Editing a nanobody against an AlpA family regulator

The target, an AlpA family transcriptional regulator from Rhodobacterales or possibly one domain of it, has the sequence: MARQKEKLAVTEREAAAMLSLPCGEFARLVSTGALPRPVTIGRKHKRWTVEALRAVLTGALIEEDEFEP

The starting binder is a 124-residue nanobody, numbered sequentially along its chain: QVQLVESGGGLVQPGGSLRLSCAASGFTLPIGTFAWFRQAPGKEREGVSWLIIAIRLITYVDSVKDRFTISRHNANNTVYLQMNMLKPEDTAIYYCAALTVRDTPYTFTPEMYWGQGTQVTVSS

Computed backbone of the complex, before any changes:
């Protein structure tokens, strides 16, 4: 298929595991704004994009936004 | 060859301090996170401290907050864990860990690399 990528979005538990953080600590850091916020699907289902989690670890996309609020 | 080498463990009295060091070498993929984990006898390995480099985020498990400090020496890719006010409950093998990320748009596979561990014993 044209896309060979992994899942585009993951659950909270999956997101925390990808960053090697305890789920409670991941949630706390999201609530303080230190980690990316989820997208909401159908008003109830919170998901984190894999791209946002990758950017956390690599710094891609995030650094360009830091200087121009 | 990827290596993480811990040092600085030992025996210390309650209330004492130790500084662990972890030297990373041989990595060809970017390191996104340095972390310290520990495993006490009869318990599962647990995370202690994390440094997410790109976003300059430092966090700790609640039981060590205000006592432990993670830091990084940028020039030599060495990470430290300063442990103050040590308690017998802190007795464990401490492991340095590095979380790498393959930087491709079609794969997000964070891989965790581990050191051999260094023993920290807090005994009265």
């Amino acid at each position: 298929m044209a896309r060979q990528k992994e899942k585009l979005a993951v659950t909270e538990r999956e997101a925390a595991a990808m960053l090697s953080l305890p789920c409670g600590e991941f949630a706390r850091l999201v609530s303080t704004g230190a980690l990316p916020r989820p997208v909401t699907i159908g008003r109830k289902h919170k998901r984190w994009t894999v791209e946002a989690l990758r950017a956390v670890l690599t710094g891609a996309l995030i650094e360009e936004d830091e200087f121009e609020p | 060859q990827v290596q993480l080498v811990e040092s600085g463990g030992g025996l210390v009295q309650p209330g004492g301090s130790l500084r662990l060091s972890c030297a990373a070498s041989g990595f060809t993929l970017p390191i996104g996170t340095f972390a310290w984990f520990r495993q006490a006898p009869g318990k599962e390995r647990e995370g202690v401290s994390w440094l997410i480099i790109a976003i300059r985020l430092i966090t700790y498990v609640d039981s060590v907050k205000d006592r432990f400090t993670i830091s990084r020496h940028n020039a030599n890719n060495t990470v430290y864990l300063q442990m103050n006010m040590l308690k017998p409950e802190d007795t464990a093998i401490y492991y340095c860990a590095a979380l790498t990320v393959r930087d491709t748009p079609y794969t997000f596979t964070p891989e965790m690399y581990w050191g051999q561990g260094t023993q920290v014993t807090v005994s009265s």

The site is a largely helical surface of the target, with nonpolar Met18, Leu19, Leu21, Leu29, Leu35, Val56 and Leu57 alongside charged Glu25, Arg28 and Arg54. The nanobody meets it mainly through CDR2 and CDR3. All structures and outcomes here are computer predictions, and none has been measured. Each trial is compared with the template, meaning the best design so far, and edited residues always belong to the binder.

The first trial changes Ile55 to Val in CDR2, where the isoleucine rests against target Val56. This is expected to hurt, and the model cannot place the variant reliably. Valine may be too short to maintain the contact.

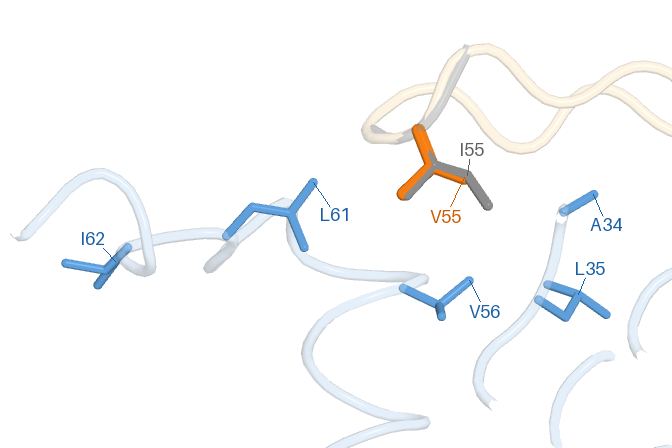
Ile55 to Val near target Leu35 and Val56, with the old side chain gray, the new one orange and target residues blue. Only one of the repeated predictions is pictured each time, with dashes for its possible hydrogen bonds; the text follows the consensus of the predictions, so the two can differ.

Trial 2 takes the same contact with target Val56 and changes Ile55 to Arg. The variant ranks higher and becomes the template. Arginine still lies against Val56 and forms no salt bridge, so its long, flexible stem may simply fit better while its tip stays in water.

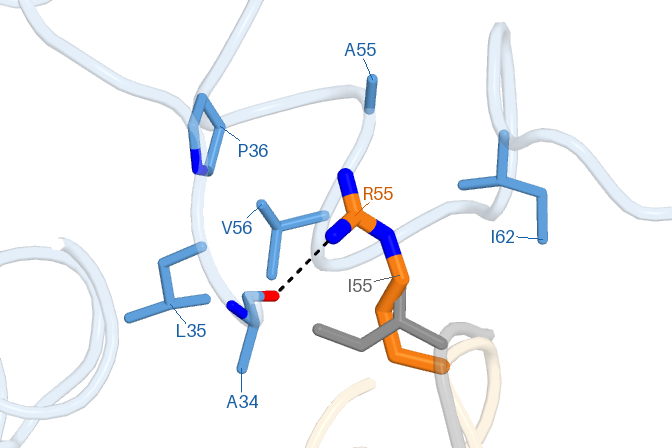
Ile55 to Arg, beside target Leu35, Pro36 and Val56.

Trial 3 combines Ala54 to Asn with Arg55 to Ile. The alanine only grazes the target around Val56 to Gly59, while the arginine contacts Val56. The pair is predicted to weaken binding. Asn54 hydrogen bonds to the backbone of target Ala55 and meets Thr58 and Gly59, and Ile55 keeps the Val56 contact. Undoing the previous gain could explain the loss, so asparagine cannot be judged separately.

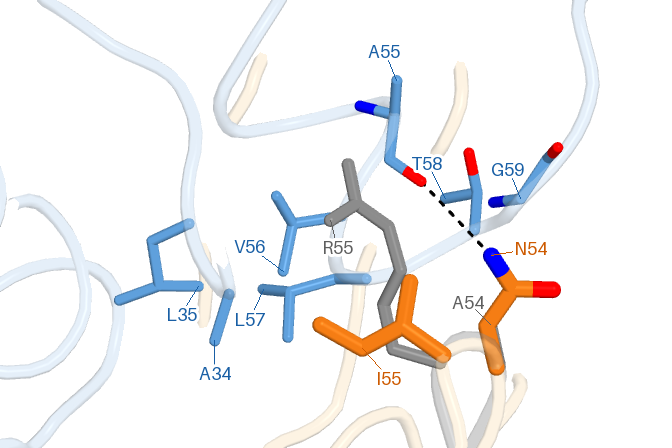
Ala54 to Asn and Arg55 to Ile, with target Ala55 through Gly59.

Trial 4 changes Arg102 to Asp at a CDR3 position with no consistent target contact. It ranks far lower, with no dependable bound arrangement. Direct contacts do not explain this, though reversing the charge might disturb the loop or its attraction to the target.

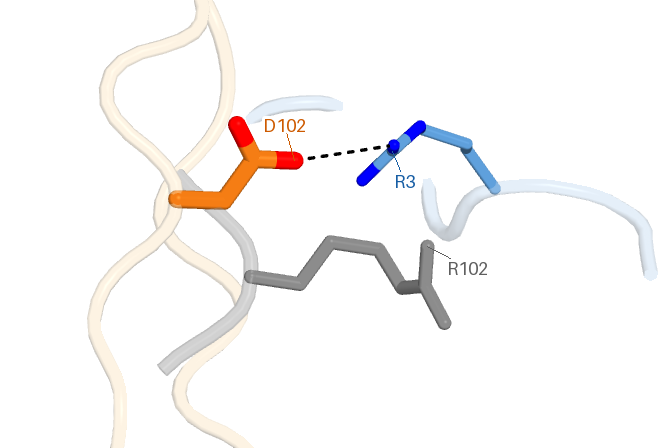
Arg102 to Asp, shown with target Arg3.

In trial 5 the edit is Thr107 to Phe, at a CDR3 residue that brushes target Glu6 and Arg54. The ranking hardly moves and the template stays. The ring only skims target Gln4, the binder shifts, and its Phe108 loses contact with target Leu57. The added bulk seems to find no pocket.

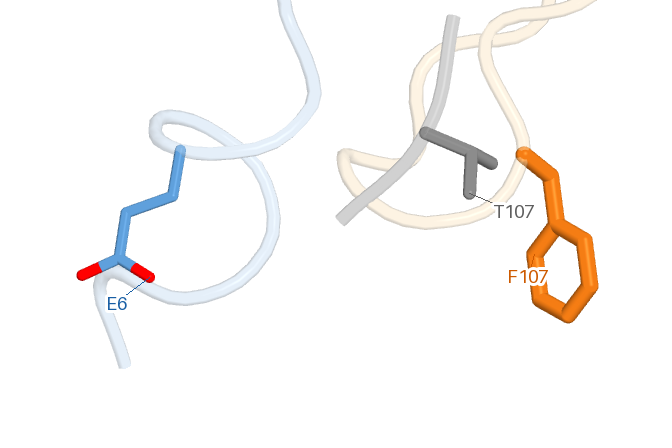
Thr107 to Phe, near target Glu6.

Trial 6 pairs Leu57 to Ala with Tyr106 to Val. The binder's leucine sits against target Leu29, Ala34 and Leu35, while the tyrosine lightly touches Arg3 and Glu6. Together the edits are computed to be unfavorable. Both replacements make only faint contact, and binder Thr59 loses its hydrogen bond to target Arg28. Binder Asp62 gains a salt bridge to Arg28 but also approaches the like-charged Glu25. Lost leucine packing is a plausible cause, though neither edit is isolated.

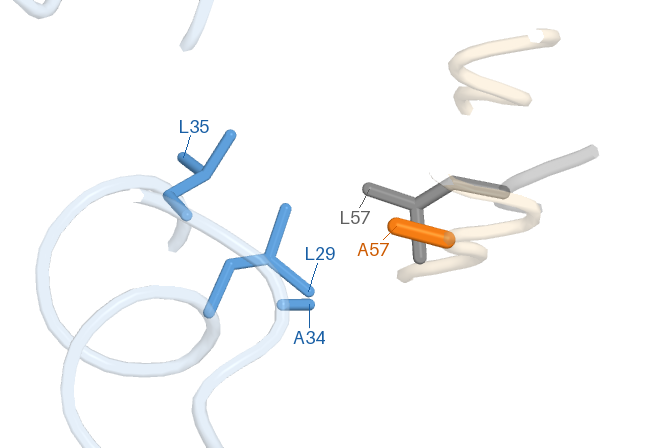
Leu57 to Ala, facing target Leu29, Ala34 and Leu35.

Trial 7 changes Arg55 to Thr, again opposite target Val56. This is expected to hurt badly, and no convincing placement emerges. Like valine, threonine is short and branches close to the backbone, a shape that appears ill suited here.

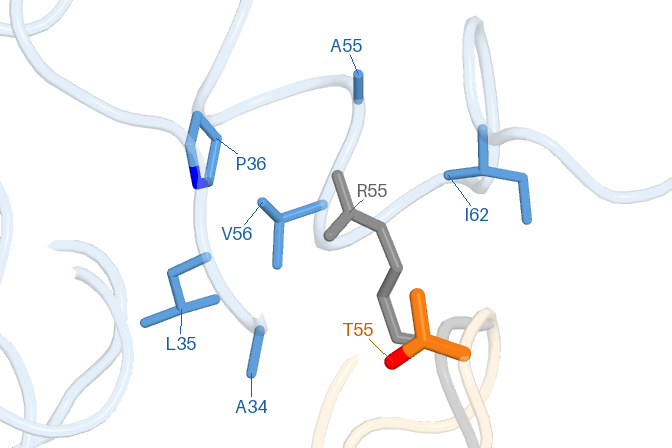
Arg55 to Thr, laid onto the template's pose near target Leu35 and Val56.

Trial 8 changes Gly32 to Leu in CDR1, where the glycine just reaches target Leu57. The variant ranks lower. The new side chain does pack against Leu57, and binder Arg55 gains a hydrogen bond to the target backbone. However, binder Val101 loses target Leu57 and Phe108 loses target Leu53, suggesting that the leucine displaces existing packing.

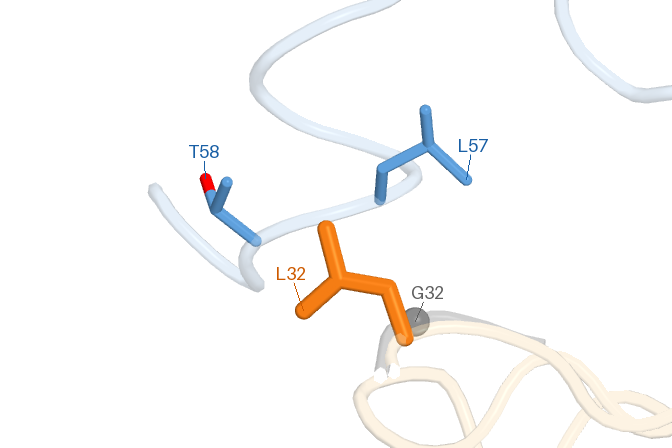
Gly32 to Leu, beside target Leu57 and Thr58.

Trial 9 changes Phe108 to Val, replacing a CDR3 ring that contacts target Met18, Val50, Leu53, Arg54 and Leu57. Binding is predicted to weaken sharply, and the complex becomes uncertain. In this template, valine probably cannot cover the nonpolar surface that the ring spans.

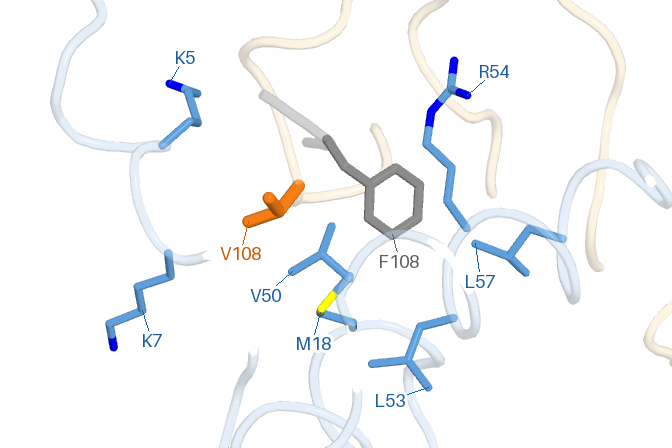
Phe108 to Val, among target Met18, Val50, Leu53, Arg54 and Leu57.

Trial 10 changes Trp50 to Leu in CDR2. The tryptophan hydrogen bonds to the backbone of target Ser20 and lies against Leu21 and Pro22. The edit is computed to be strongly unfavorable, leaving no trustworthy pose. Leucine lacks both the broad ring and its NH donor, and either loss could matter.

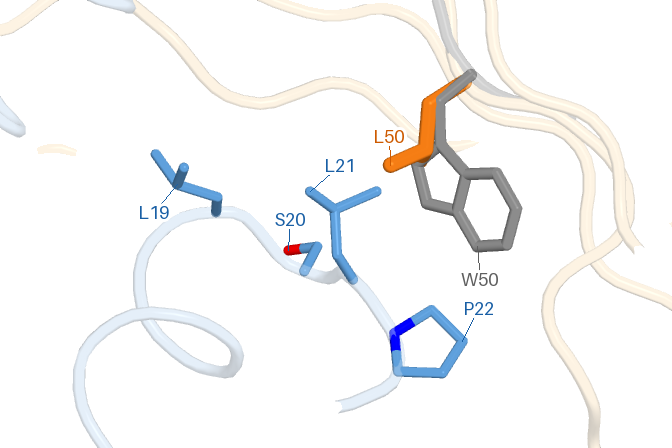
Trp50 to Leu, laid onto the template's pose beside target Ser20, Leu21 and Pro22.

Trial 11 changes Arg55 to Gln at the contact with target Val56. The two rank about equally, and arginine is kept. Glutamine preserves the packing and adds a hydrogen bond to the Val56 backbone. Positive charge therefore looks dispensable, and a flexible stem with a polar end best fits the series at this position.

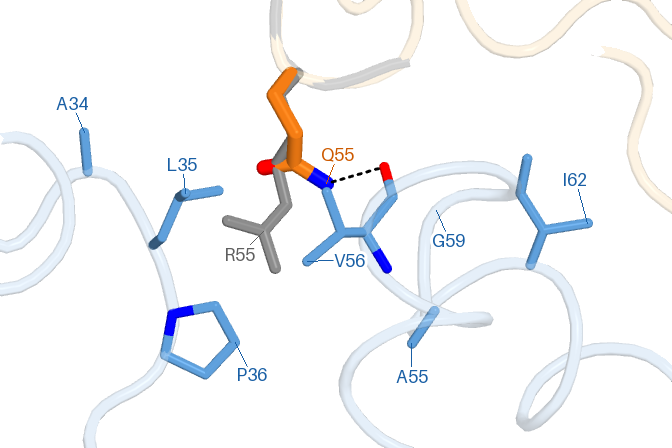
Arg55 to Gln, near target Ala55, Val56 and Gly59.

Trial 12 changes Ala54 to Ser, where the methyl group lightly meets the target around Val56 to Gly59. This is expected to hurt. Serine hydrogen bonds to the Val56 backbone, but the binder moves and its Phe108 loses target Leu53 and Leu57. The new bond may cost more in packing than it returns.

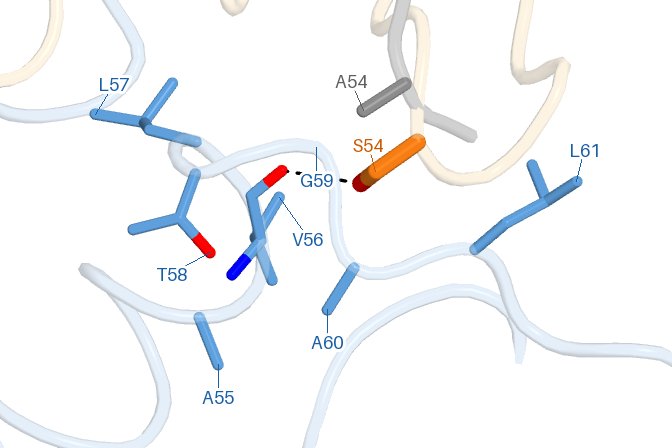
Ala54 to Ser, alongside target Ala55 through Leu61.

Trial 13 changes Phe108 to Gly, removing the side chain that spans target Met18, Val50, Leu53, Arg54 and Leu57. It ranks much lower and cannot be positioned with confidence. As with valine, this template seems to depend on the ring's packing.

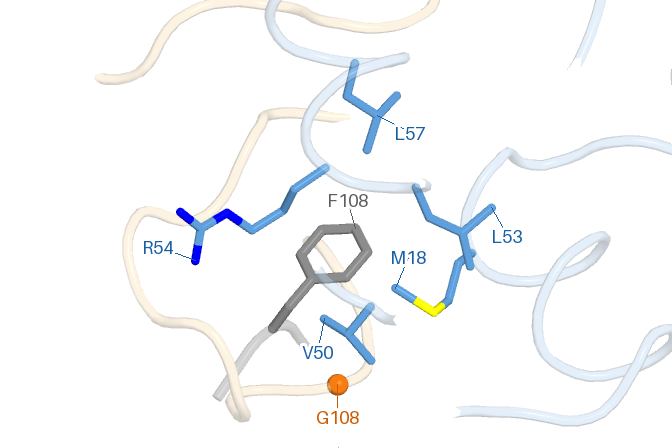
Phe108 to Gly, with target Met18, Val50, Leu53, Arg54 and Leu57.

Trial 14 changes Tyr106 to Asp, at the light contact with target Arg3 and Glu6. Predicted binding is essentially unchanged, and the template stands. Aspartate only brushes Glu6. This position appears tolerant, which points toward the leucine edit in trial 6 without proving it responsible.

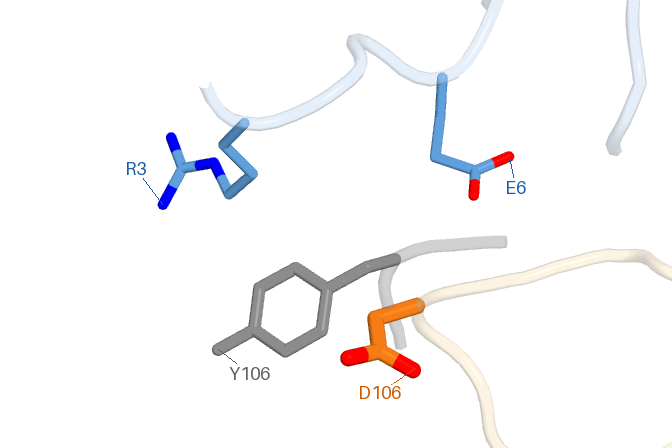
Tyr106 to Asp, near target Arg3 and Glu6.

Trial 15 changes Ile52 to Phe in CDR2, where the isoleucine packs only against target Val56. The edit is predicted to strengthen binding and is carried forward. The ring reaches target Leu19, Leu21 and Leu57 as well as Val56, probably filling a hydrophobic hollow that isoleucine left partly empty. Binder Trp50 gains another hydrogen bond to target Ser20, while Thr59 loses its bond to Arg28.

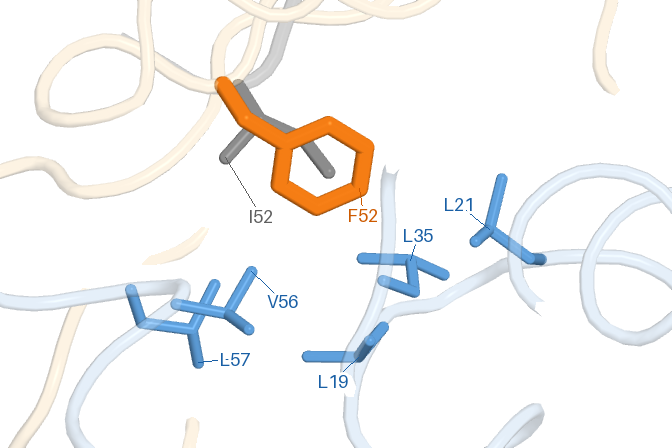
Ile52 to Phe, among target Leu19, Leu21, Val56 and Leu57.

Trial 16 combines Thr33 to Ala in CDR1 with Phe108 to Gly. The threonine grazes target Leu57. The phenylalanine now contacts target Met18, Val50, Leu53 and Arg54, and its backbone hydrogen bonds to Glu6. The pair ranks higher and becomes the template. Ala33 and Gly108 make only slight contact, while binder Arg102 gains a backbone hydrogen bond to target Arg54. These contacts hardly explain the contrast with trial 13. Phe52 may have made the ring at 108 dispensable, or Ala33 may let the loops settle differently, but neither edit can take the credit alone.

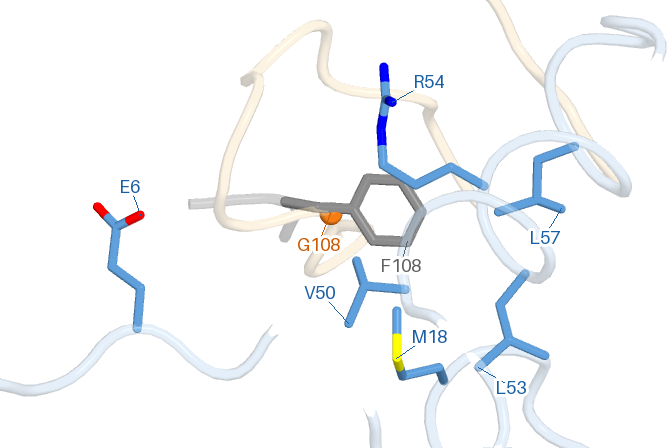
Phe108 to Gly, shown with target Glu6, Met18, Val50 and Arg54.

Trial 17 pairs Gly32 to Glu with Gly108 to Asp. The first glycine lies close to target Leu57, and the second skims Met18, Val50 and Arg54. Binding is predicted to weaken greatly, with no credible pose. Both edits put carboxylates beside mostly nonpolar surface, where shedding water is costly, and either could be responsible.

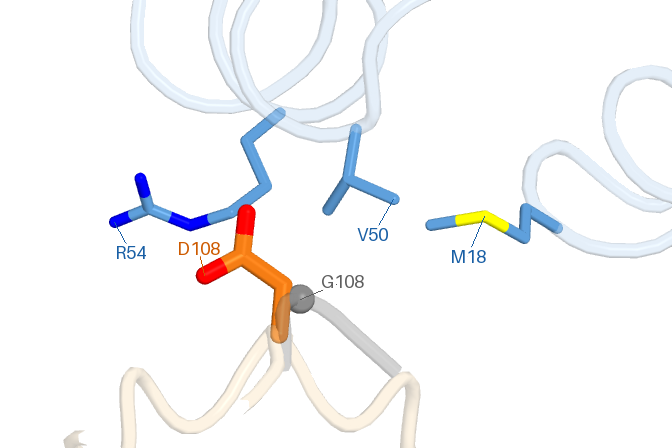
Gly108 to Asp, laid onto the template's pose near target Met18, Val50 and Arg54.

The best design is the one from trial 16, carrying Thr33 to Ala, Ile52 to Phe, Ile55 to Arg and Phe108 to Gly. It ranks far above the start, although its predicted interface is only moderately confident.

Its sequence is: QVQLVESGGGLVQPGGSLRLSCAASGFTLPIGAFAWFRQAPGKEREGVSWLFIARRLITYVDSVKDRFTISRHNANNTVYLQMNMLKPEDTAIYYCAALTVRDTPYTGTPEMYWGQGTQVTVSS

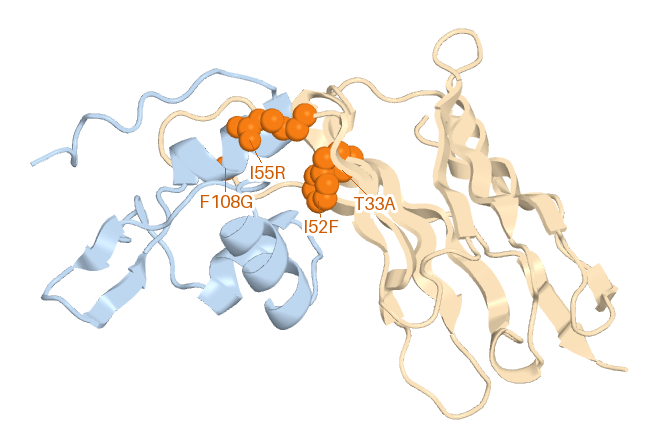
The final complex, with the target pale blue, the binder pale orange and side chains that differ from the start as orange spheres.

The predictions favor a binder that covers this target's nonpolar surface with well-fitted CDR2 side chains. That means tryptophan at 50 against target Ser20 to Pro22, and phenylalanine at 52 among target Leu19, Leu21, Val56 and Leu57. Position 55 prefers a long, flexible, polar-tipped residue such as arginine or glutamine, and leucine at 57 is probably worth keeping against target Leu29 and Leu35. Binder Thr59, which hydrogen bonds to target Glu25 and Arg28 in the final model, and Leu99, Val101 and Pro110, which surround target Leu57, also carry the interface but were never varied.

The predictions also favor keeping Gly32, Ala54 and Arg102, while 106 and 107 appear more forgiving. Position 108 depends on context, with glycine favored only in the design that also has Phe52 and Ala33. They argue against short branched residues at 55, aspartate at 102, acids placed together at 32 and 108, and any new contact that comes at the expense of established packing.